Mutating a minibinder against the THUMP domain of MJ1257

The target is the THUMP domain of MJ1257, an uncharacterized protein from Methanocaldococcus jannaschii.

Target sequence: NIIKENKNNLKFSLRIIPLEIGCQTDINEIKKAISFLINKKKEKLKNKSFVVRCNRRGNHEFTSEELERIIGEYVLENFKDLNLRVNLKDWDFKINIEILQDESYISIFQ

Starting binder: MTPDERYDELENLMKSAGRYVSFSNPMERAAASPDPEEGKREVLRDFAEYVLAAYGEEPGFERAVAAAREILAELDAQ

Structure prediction before any mutation:
């Protein structure tokens, strides 16, 4: 079962990184997951720097770089009260997006 | 219903409404809890809260939203 094998390979390769929310690959669905995770963790994330990382496999209407920019801008605009900043080299927390064609897995970790 | 059965119910209602959503680390969260059954309830609470936050006003999700509210009421009563 190729589809099941691909999901298991993604899960196996990411067993060190906690996967928190899975959703279909859609920018608005990804934003919903990210917003939920930031809200649940906001006391720990206040006044910190972050990076967005997207590892993508498959065919999509966007590149990994485009999605990283879209999500970074979304977070800064929608969570201004957390006083966050982007730092690509020395970040305090990472927003991680793993995409396998039509499935996306989101996590936020420090 | 057990927390696992409620989770499956909510997941199936979301699928029936056309959305794939999973909390793909429930075993990790449950195993990290000093009380694994409380860990399952915590995952279920998060999922129900997510459904309300992300889909509470979207047409077509009324059954999933109703189930999420019922789940949270049950968890709060404990």
């Amino acid at each position: 079962n190729i589809i099941k094998e691909n999901k298991n390979n993604l899960k196996f390769s990411l067993r060190i990184i906690p996967l928190e929310i899975g959703c279909q690959t859609d920018i608005n669905e990804i934003k919903k997951a990210i917003s939920f995770l930031i809200n649940k963790k906001k006391e720990k994330l206040k006044n910190k720097s972050f990076v967005v990382r997207c590892n993508r496999r498959g065919n999509h209407e966007f590149t990994s770089e485009e999605l990283e920019r879209i999500i970074g801008e979304y977070v800064l605009e929608n969570f201004k009260d957390l006083n966050l900043r982007v730092n690509l080299k020395d970040w305090d927390f990472k927003i991680n997006i793993e995409i396998l064609q039509d499935e996306s897995y989101i996590s936020i970790f420090q | 219903m057990t927390p696992d059965e409620r989770y499956d119910e909510l997941e199936n209602l979301m699928k029936s409404a056309g959305r794939y959503v999973s909390f793909s680390n429930p075993m990790e969260r449950a195993a990290a809890s000093p009380d694994p059954e409380e860990g399952k309830r915590e995952v279920l609470r998060d999922f129900a809260e997510y459904v309300l936050a992300a889909y509470g006003e979207e047409p077509g999700f009324e059954r999933a939203v109703a189930a999420a509210r019922e789940i949270l009421a049950e968890l709060d009563a404990q």

All structures and binding outcomes here are computed predictions, and none has been tested at the bench.

The first round tries Y50N+Y55F, and predicted binding is sharply reduced. In the starting design, our baseline, the binder's Y50 reaches from helix 3 to lie against target I21, K32, A33 and F36, and hydrogen-bonds to the A33 backbone. Binder Y55 hydrogen-bonds to target E29. The variant has no reliable pose to inspect, but a small, polar asparagine would probably cover that largely hydrophobic patch poorly, and phenylalanine lacks the hydroxyl for E29.

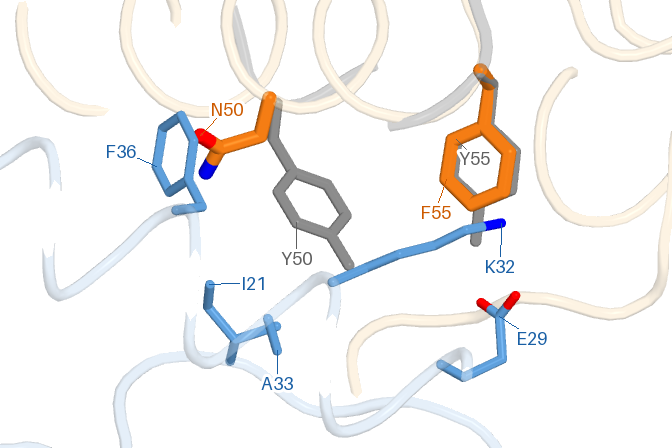
Y50N+Y55F laid onto the baseline pose near target I21, E29, K32, A33 and F36, with old side chains gray, new ones orange and target residues blue. Throughout, dashed lines are the polar contacts of just the one model drawn; the text follows the consensus of the predictions, so the two can differ.

With Y50W+Y55F, the predicted effect is also strongly negative, and again the binder cannot be placed with confidence. Tryptophan keeps an aromatic ring at binder position 50 but may be too bulky there. Since both rounds include Y55F, we cannot pin either result on position 50 alone.

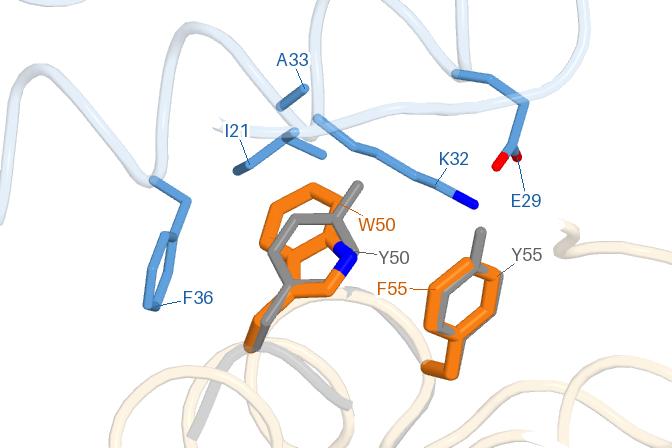
Y50W+Y55F laid onto the baseline pose near target I21, E29, K32, A33 and F36.

F23L+Y55F reduces predicted binding. The binder's F23, in the loop after its strand, rests on target I21 and F36, whereas leucine only grazes target L19, E20 and I21 in a shifted pose. Binder F55 makes little contact with target E29 and K32. Binder D46 and A53 pick up contacts with target L19 and F36, respectively, which apparently do not make up for the losses.

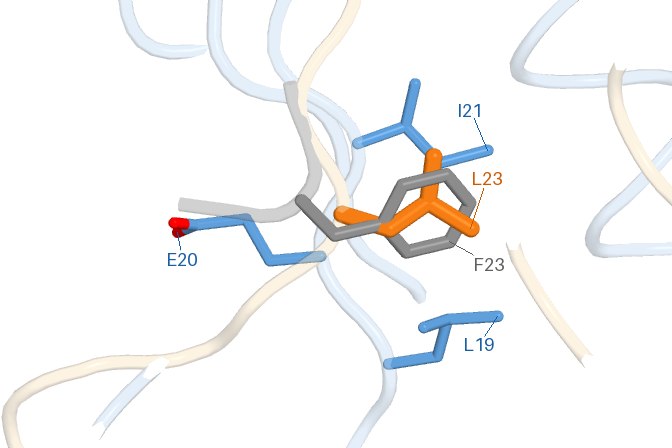
F23L near target L19, E20 and I21, with the old binder laid onto the new pose.

Next comes R19A+D46E, which lowers predicted binding steeply. In the baseline, binder R19, just before the strand, forms a salt bridge with target E29, and D46 in helix 3 forms one with target K40. Alanine cannot make the first, and the longer glutamate might misalign the second. Without a trustworthy pose, that remains a guess.

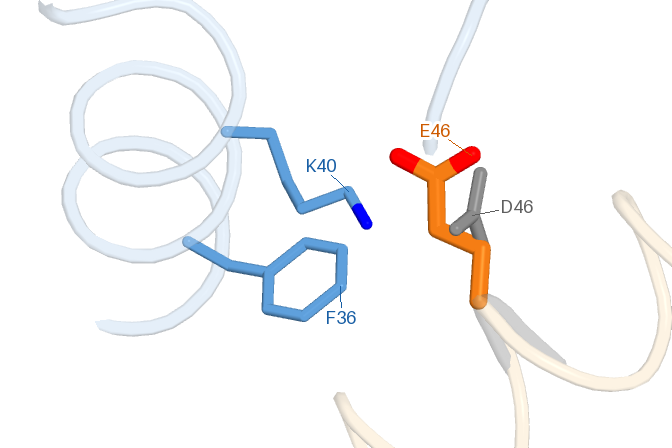
D46E laid onto the baseline pose near target F36 and K40.

For Y20N+A66E the predicted effect is positive, and this becomes the baseline. On the binder's strand, asparagine gives up the tyrosine's contact with target C23 but keeps the backbone hydrogen bonds with target Q24, which need no aromatic ring. Binder position 66, in helix 4, has no lasting target contact before or after. The pose moves, but the contacts do not explain the gain.

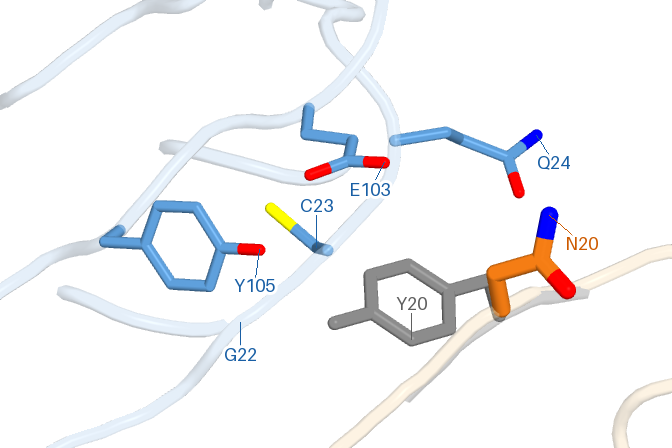
Y20N near target G22, C23, Q24, E103 and Y105.

R19Y+N20H leaves predicted binding greatly reduced. Binder Y19 trades the salt bridge with target E29 for contact with target C23 and a hydrogen bond to the target's G22 backbone. Binder H20 touches target Q24 but loses the backbone hydrogen bonds, and binder Y50 loses its contact with target K32 and its bond to A33. The pair seems to disturb the pairing of binder and target strands.

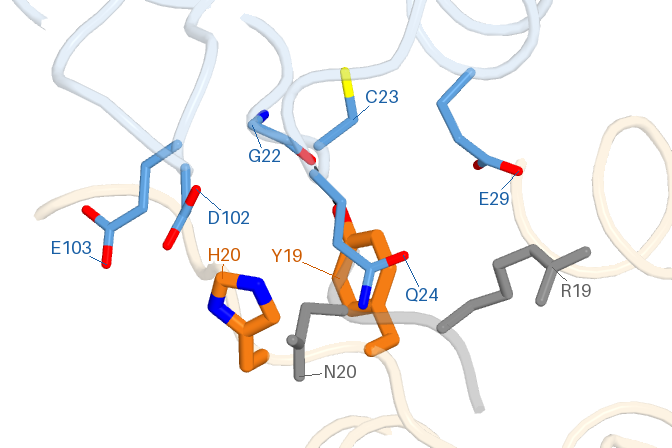
R19Y+N20H near target G22, C23, Q24, E29, D102 and E103.

After R19V+E49A, predicted binding is reduced. Binder V19 still touches target E29, and A49 in helix 3 still touches target F36, but the salt bridges to target E29 and K40 are gone. As the pose shifts, binder E58 also loses its bridge to target K32, and Y50 its bond to target A33. The combined loss of charge pairs is a plausible cause.

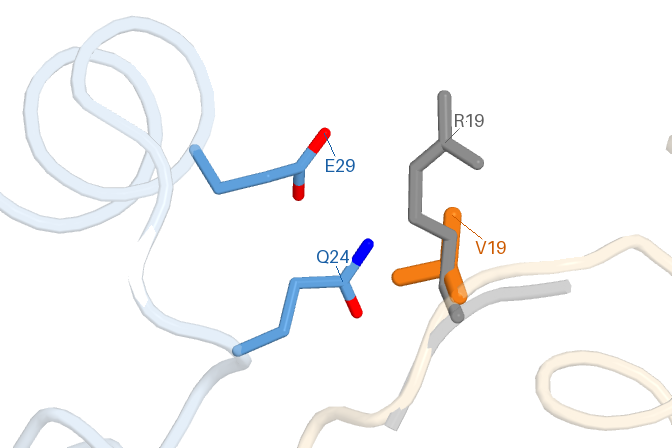
R19V near target Q24 and E29.

M27Q+E49D leaves predicted binding essentially unchanged, so the baseline stays. Binder M27, in helix 2, leans on target I3 and I16, while glutamine finds no steady partner. The shorter binder D49 keeps target F36 but drops the bridge to K40. Both lost interactions therefore look dispensable, which points toward R19V in the previous round without isolating it.

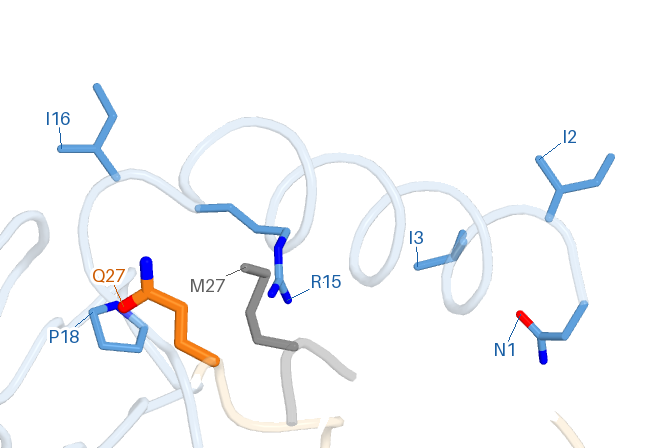
M27Q near target N1, I2, I3, R15, I16 and P18.

The predicted effect of M27A+Y55K is negative. Neither new side chain holds on to the target. Binder Y55 had bonded to target E29 and lain against K32, where a lysine would bring like charges together. The binder also loses A54's contact with target K32 and Y50's bond to target A33. Since losing the M27 contacts was tolerated before, the lysine is the likelier cause.

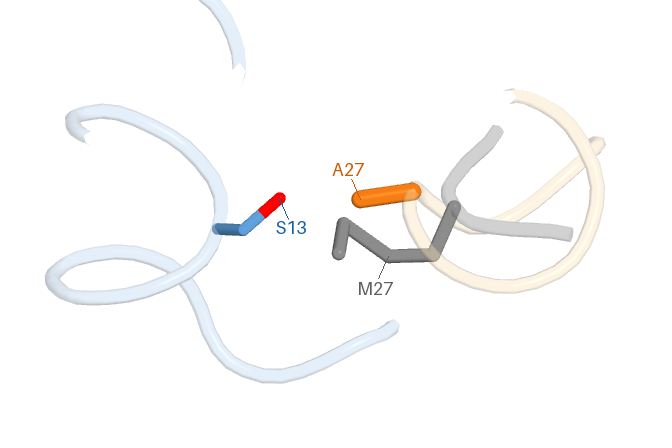
M27A near target S13, with the old binder laid onto the new pose.

G18R+Y55P has a roughly neutral predicted effect and is not carried forward. Binder G18, in the loop before the strand, hardly reaches target Q24, whereas R18 makes a backbone hydrogen bond with it. Binder P55 replaces the tyrosine's contacts with a backbone hydrogen bond involving target K32, and binder E58 loses its bridge to that lysine. Gains may offset losses, but the tyrosine is evidently replaceable in this setting.

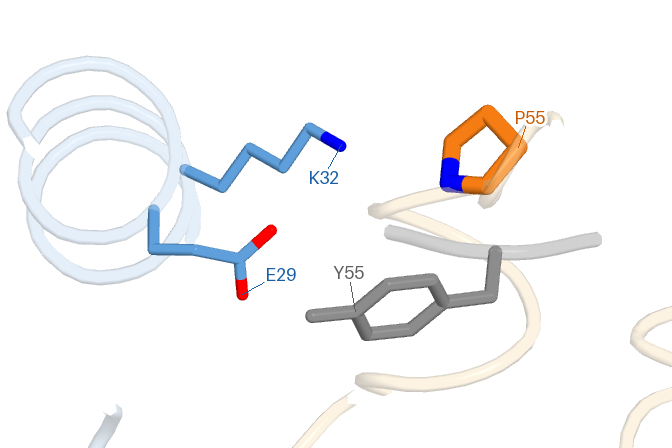
Y55P near target E29 and K32.

With S24I+Y55N, predicted binding falls a long way. At the start of the binder's helix 2, isoleucine keeps the serine's backbone hydrogen bond with target E20 and adds contacts with target K7, L19, E20 and Y105. Binder N55, however, has no stable contact, and Y50 loses its bond to target A33. The branched side chain may push the binder out of position, though Y55N could contribute.

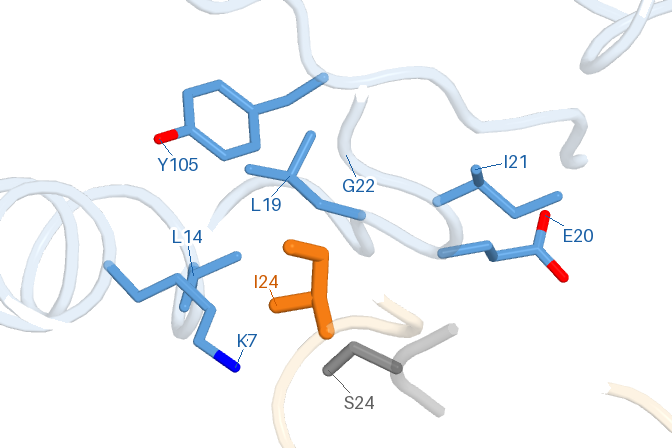
S24I near target K7, L14, L19, E20, I21, G22 and Y105.

N25P+Y50F improves predicted binding and becomes the baseline. Binder F50 keeps a ring against target K32 and F36 without the hydrogen bond to A33, and binder D46 now meets F36 too. Binder position 25 only skims the target as either residue. Proline often suits the first turn of a helix and may steady helix 2, but the contacts do not tell us which mutation helps.

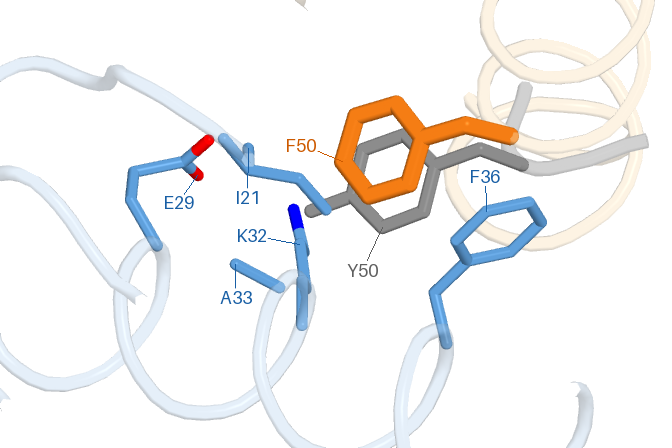
Y50F near target I21, E29, K32, A33 and F36.

E9K+N20Y is next, and predicted binding is improved, so both mutations are kept. Position 9, in the binder's helix 1, has no persistent target contact either way. The restored binder Y20 keeps the backbone bonds with target Q24, spreads over target C23, Q24 and E103, and hydrogen-bonds to target Y105. In the shifted pose, binder P25, A30 and E38 reach target E20, I17 and I16, respectively, while F23 and D46 leave target F36. Tyrosine was dropped in an earlier gain, so its value probably depends on the surrounding pose.

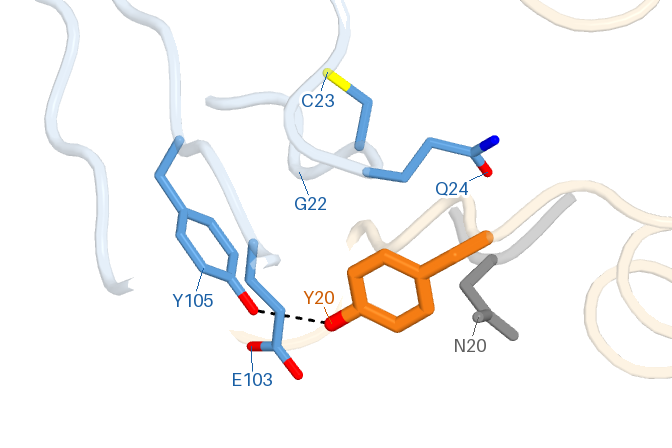
N20Y near target G22, C23, Q24, E103 and Y105, with the old binder laid onto the new pose.

F23E+E38A has a strongly negative predicted effect. Binder E23 leaves target I21 and only brushes Y105, while A38 in helix 3 loses target I16. Binder Y20 also gives up part of its hold on target Q24. A carboxylate is a poor partner for isoleucine, and together with the leucine result this suggests that binder position 23 prefers a ring.

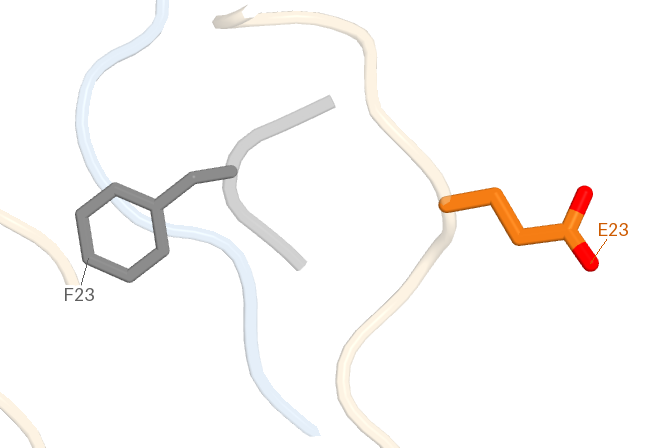
F23E, with the old binder laid onto the new pose and no target residue close enough to draw.

Under Y20G+V21S, predicted binding is much reduced. Binder G20 keeps only a faint contact with target Q24. Binder S21 finds the backbone of target D102, where valine had just skirted target G22, but binder S22 loses its backbone bond with G22 and F23 comes off target I21. Both mutations replace good strand formers, so the binder's strand probably becomes too flexible to pair well.

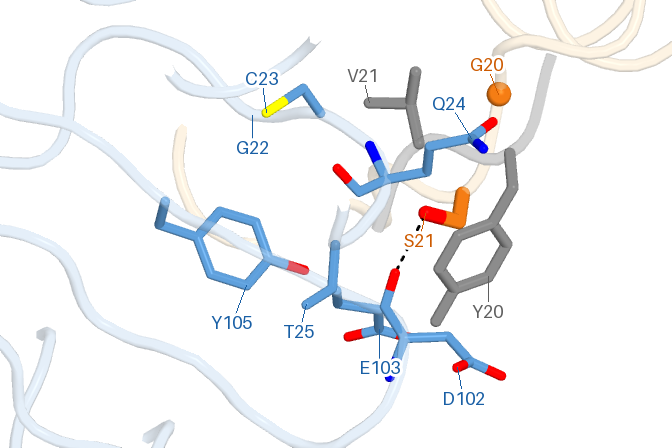
Y20G+V21S near target G22, C23, Q24, T25, D102, E103 and Y105.

F50M+A54D also reduces predicted binding heavily. In this baseline binder F50 covers target I21, K32, A33 and F36, and methionine keeps all but I21. Binder D54 touches target K32 as alanine did, without forming a salt bridge. Further away, binder P25 and R29 lose target E20, and A30 loses target I17. Small changes in helix 3 seem to reposition helix 2, though either mutation could be responsible.

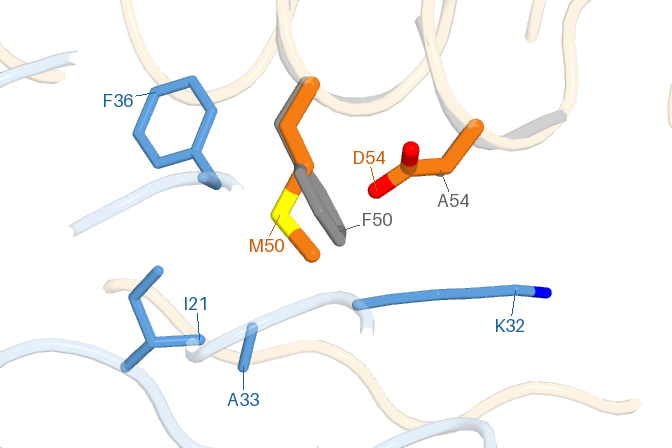
F50M+A54D near target I21, K32, A33 and F36, with the old binder laid onto the new pose.

The best design overall carries E9K+N25P+Y50F+A66E, with Y20 back as it began. Its modelled interface is confident, and its predicted binding is greatly improved over the start.

Final binder: MTPDERYDKLENLMKSAGRYVSFSPPMERAAASPDPEEGKREVLRDFAEFVLAAYGEEPGFERAVEAAREILAELDAQ

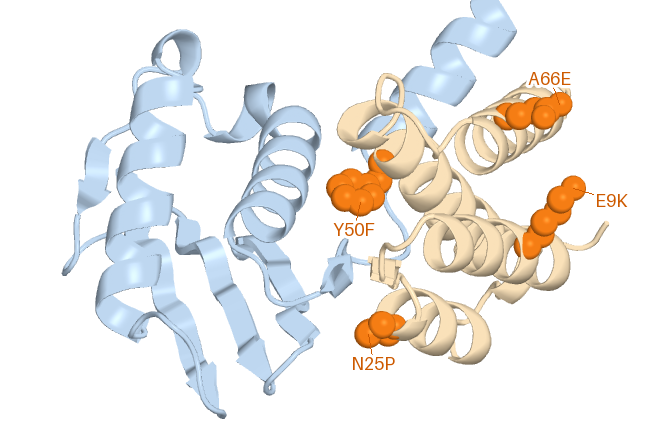
The final complex, with the target pale blue, the binder pale orange and side chains that differ from the start as orange spheres.

The predictions favor a binder strand whose positions 20 and 22 pair with the target backbone at Q24 and G22, with tyrosine at 20 in the final setting. They favor phenylalanine at binder positions 23 and 50, the first against target I21 and the second across I21, K32, A33 and F36. Around this core, binder R19 pairs with target E29, R29 with target E20, E42 with target R15, and D46 with target R15 and K40. Binder P25, A30 and V43 add nonpolar contact along target I17 and E20.

Binder positions 27 and 49 look more forgiving, and 55 accepts proline alongside G18R. Because mutations came in pairs, the warnings are tentative: avoid removing R19, loosening the strand, putting charge at 23 or 54, adding bulk at 24, or replacing the six-membered ring at 50.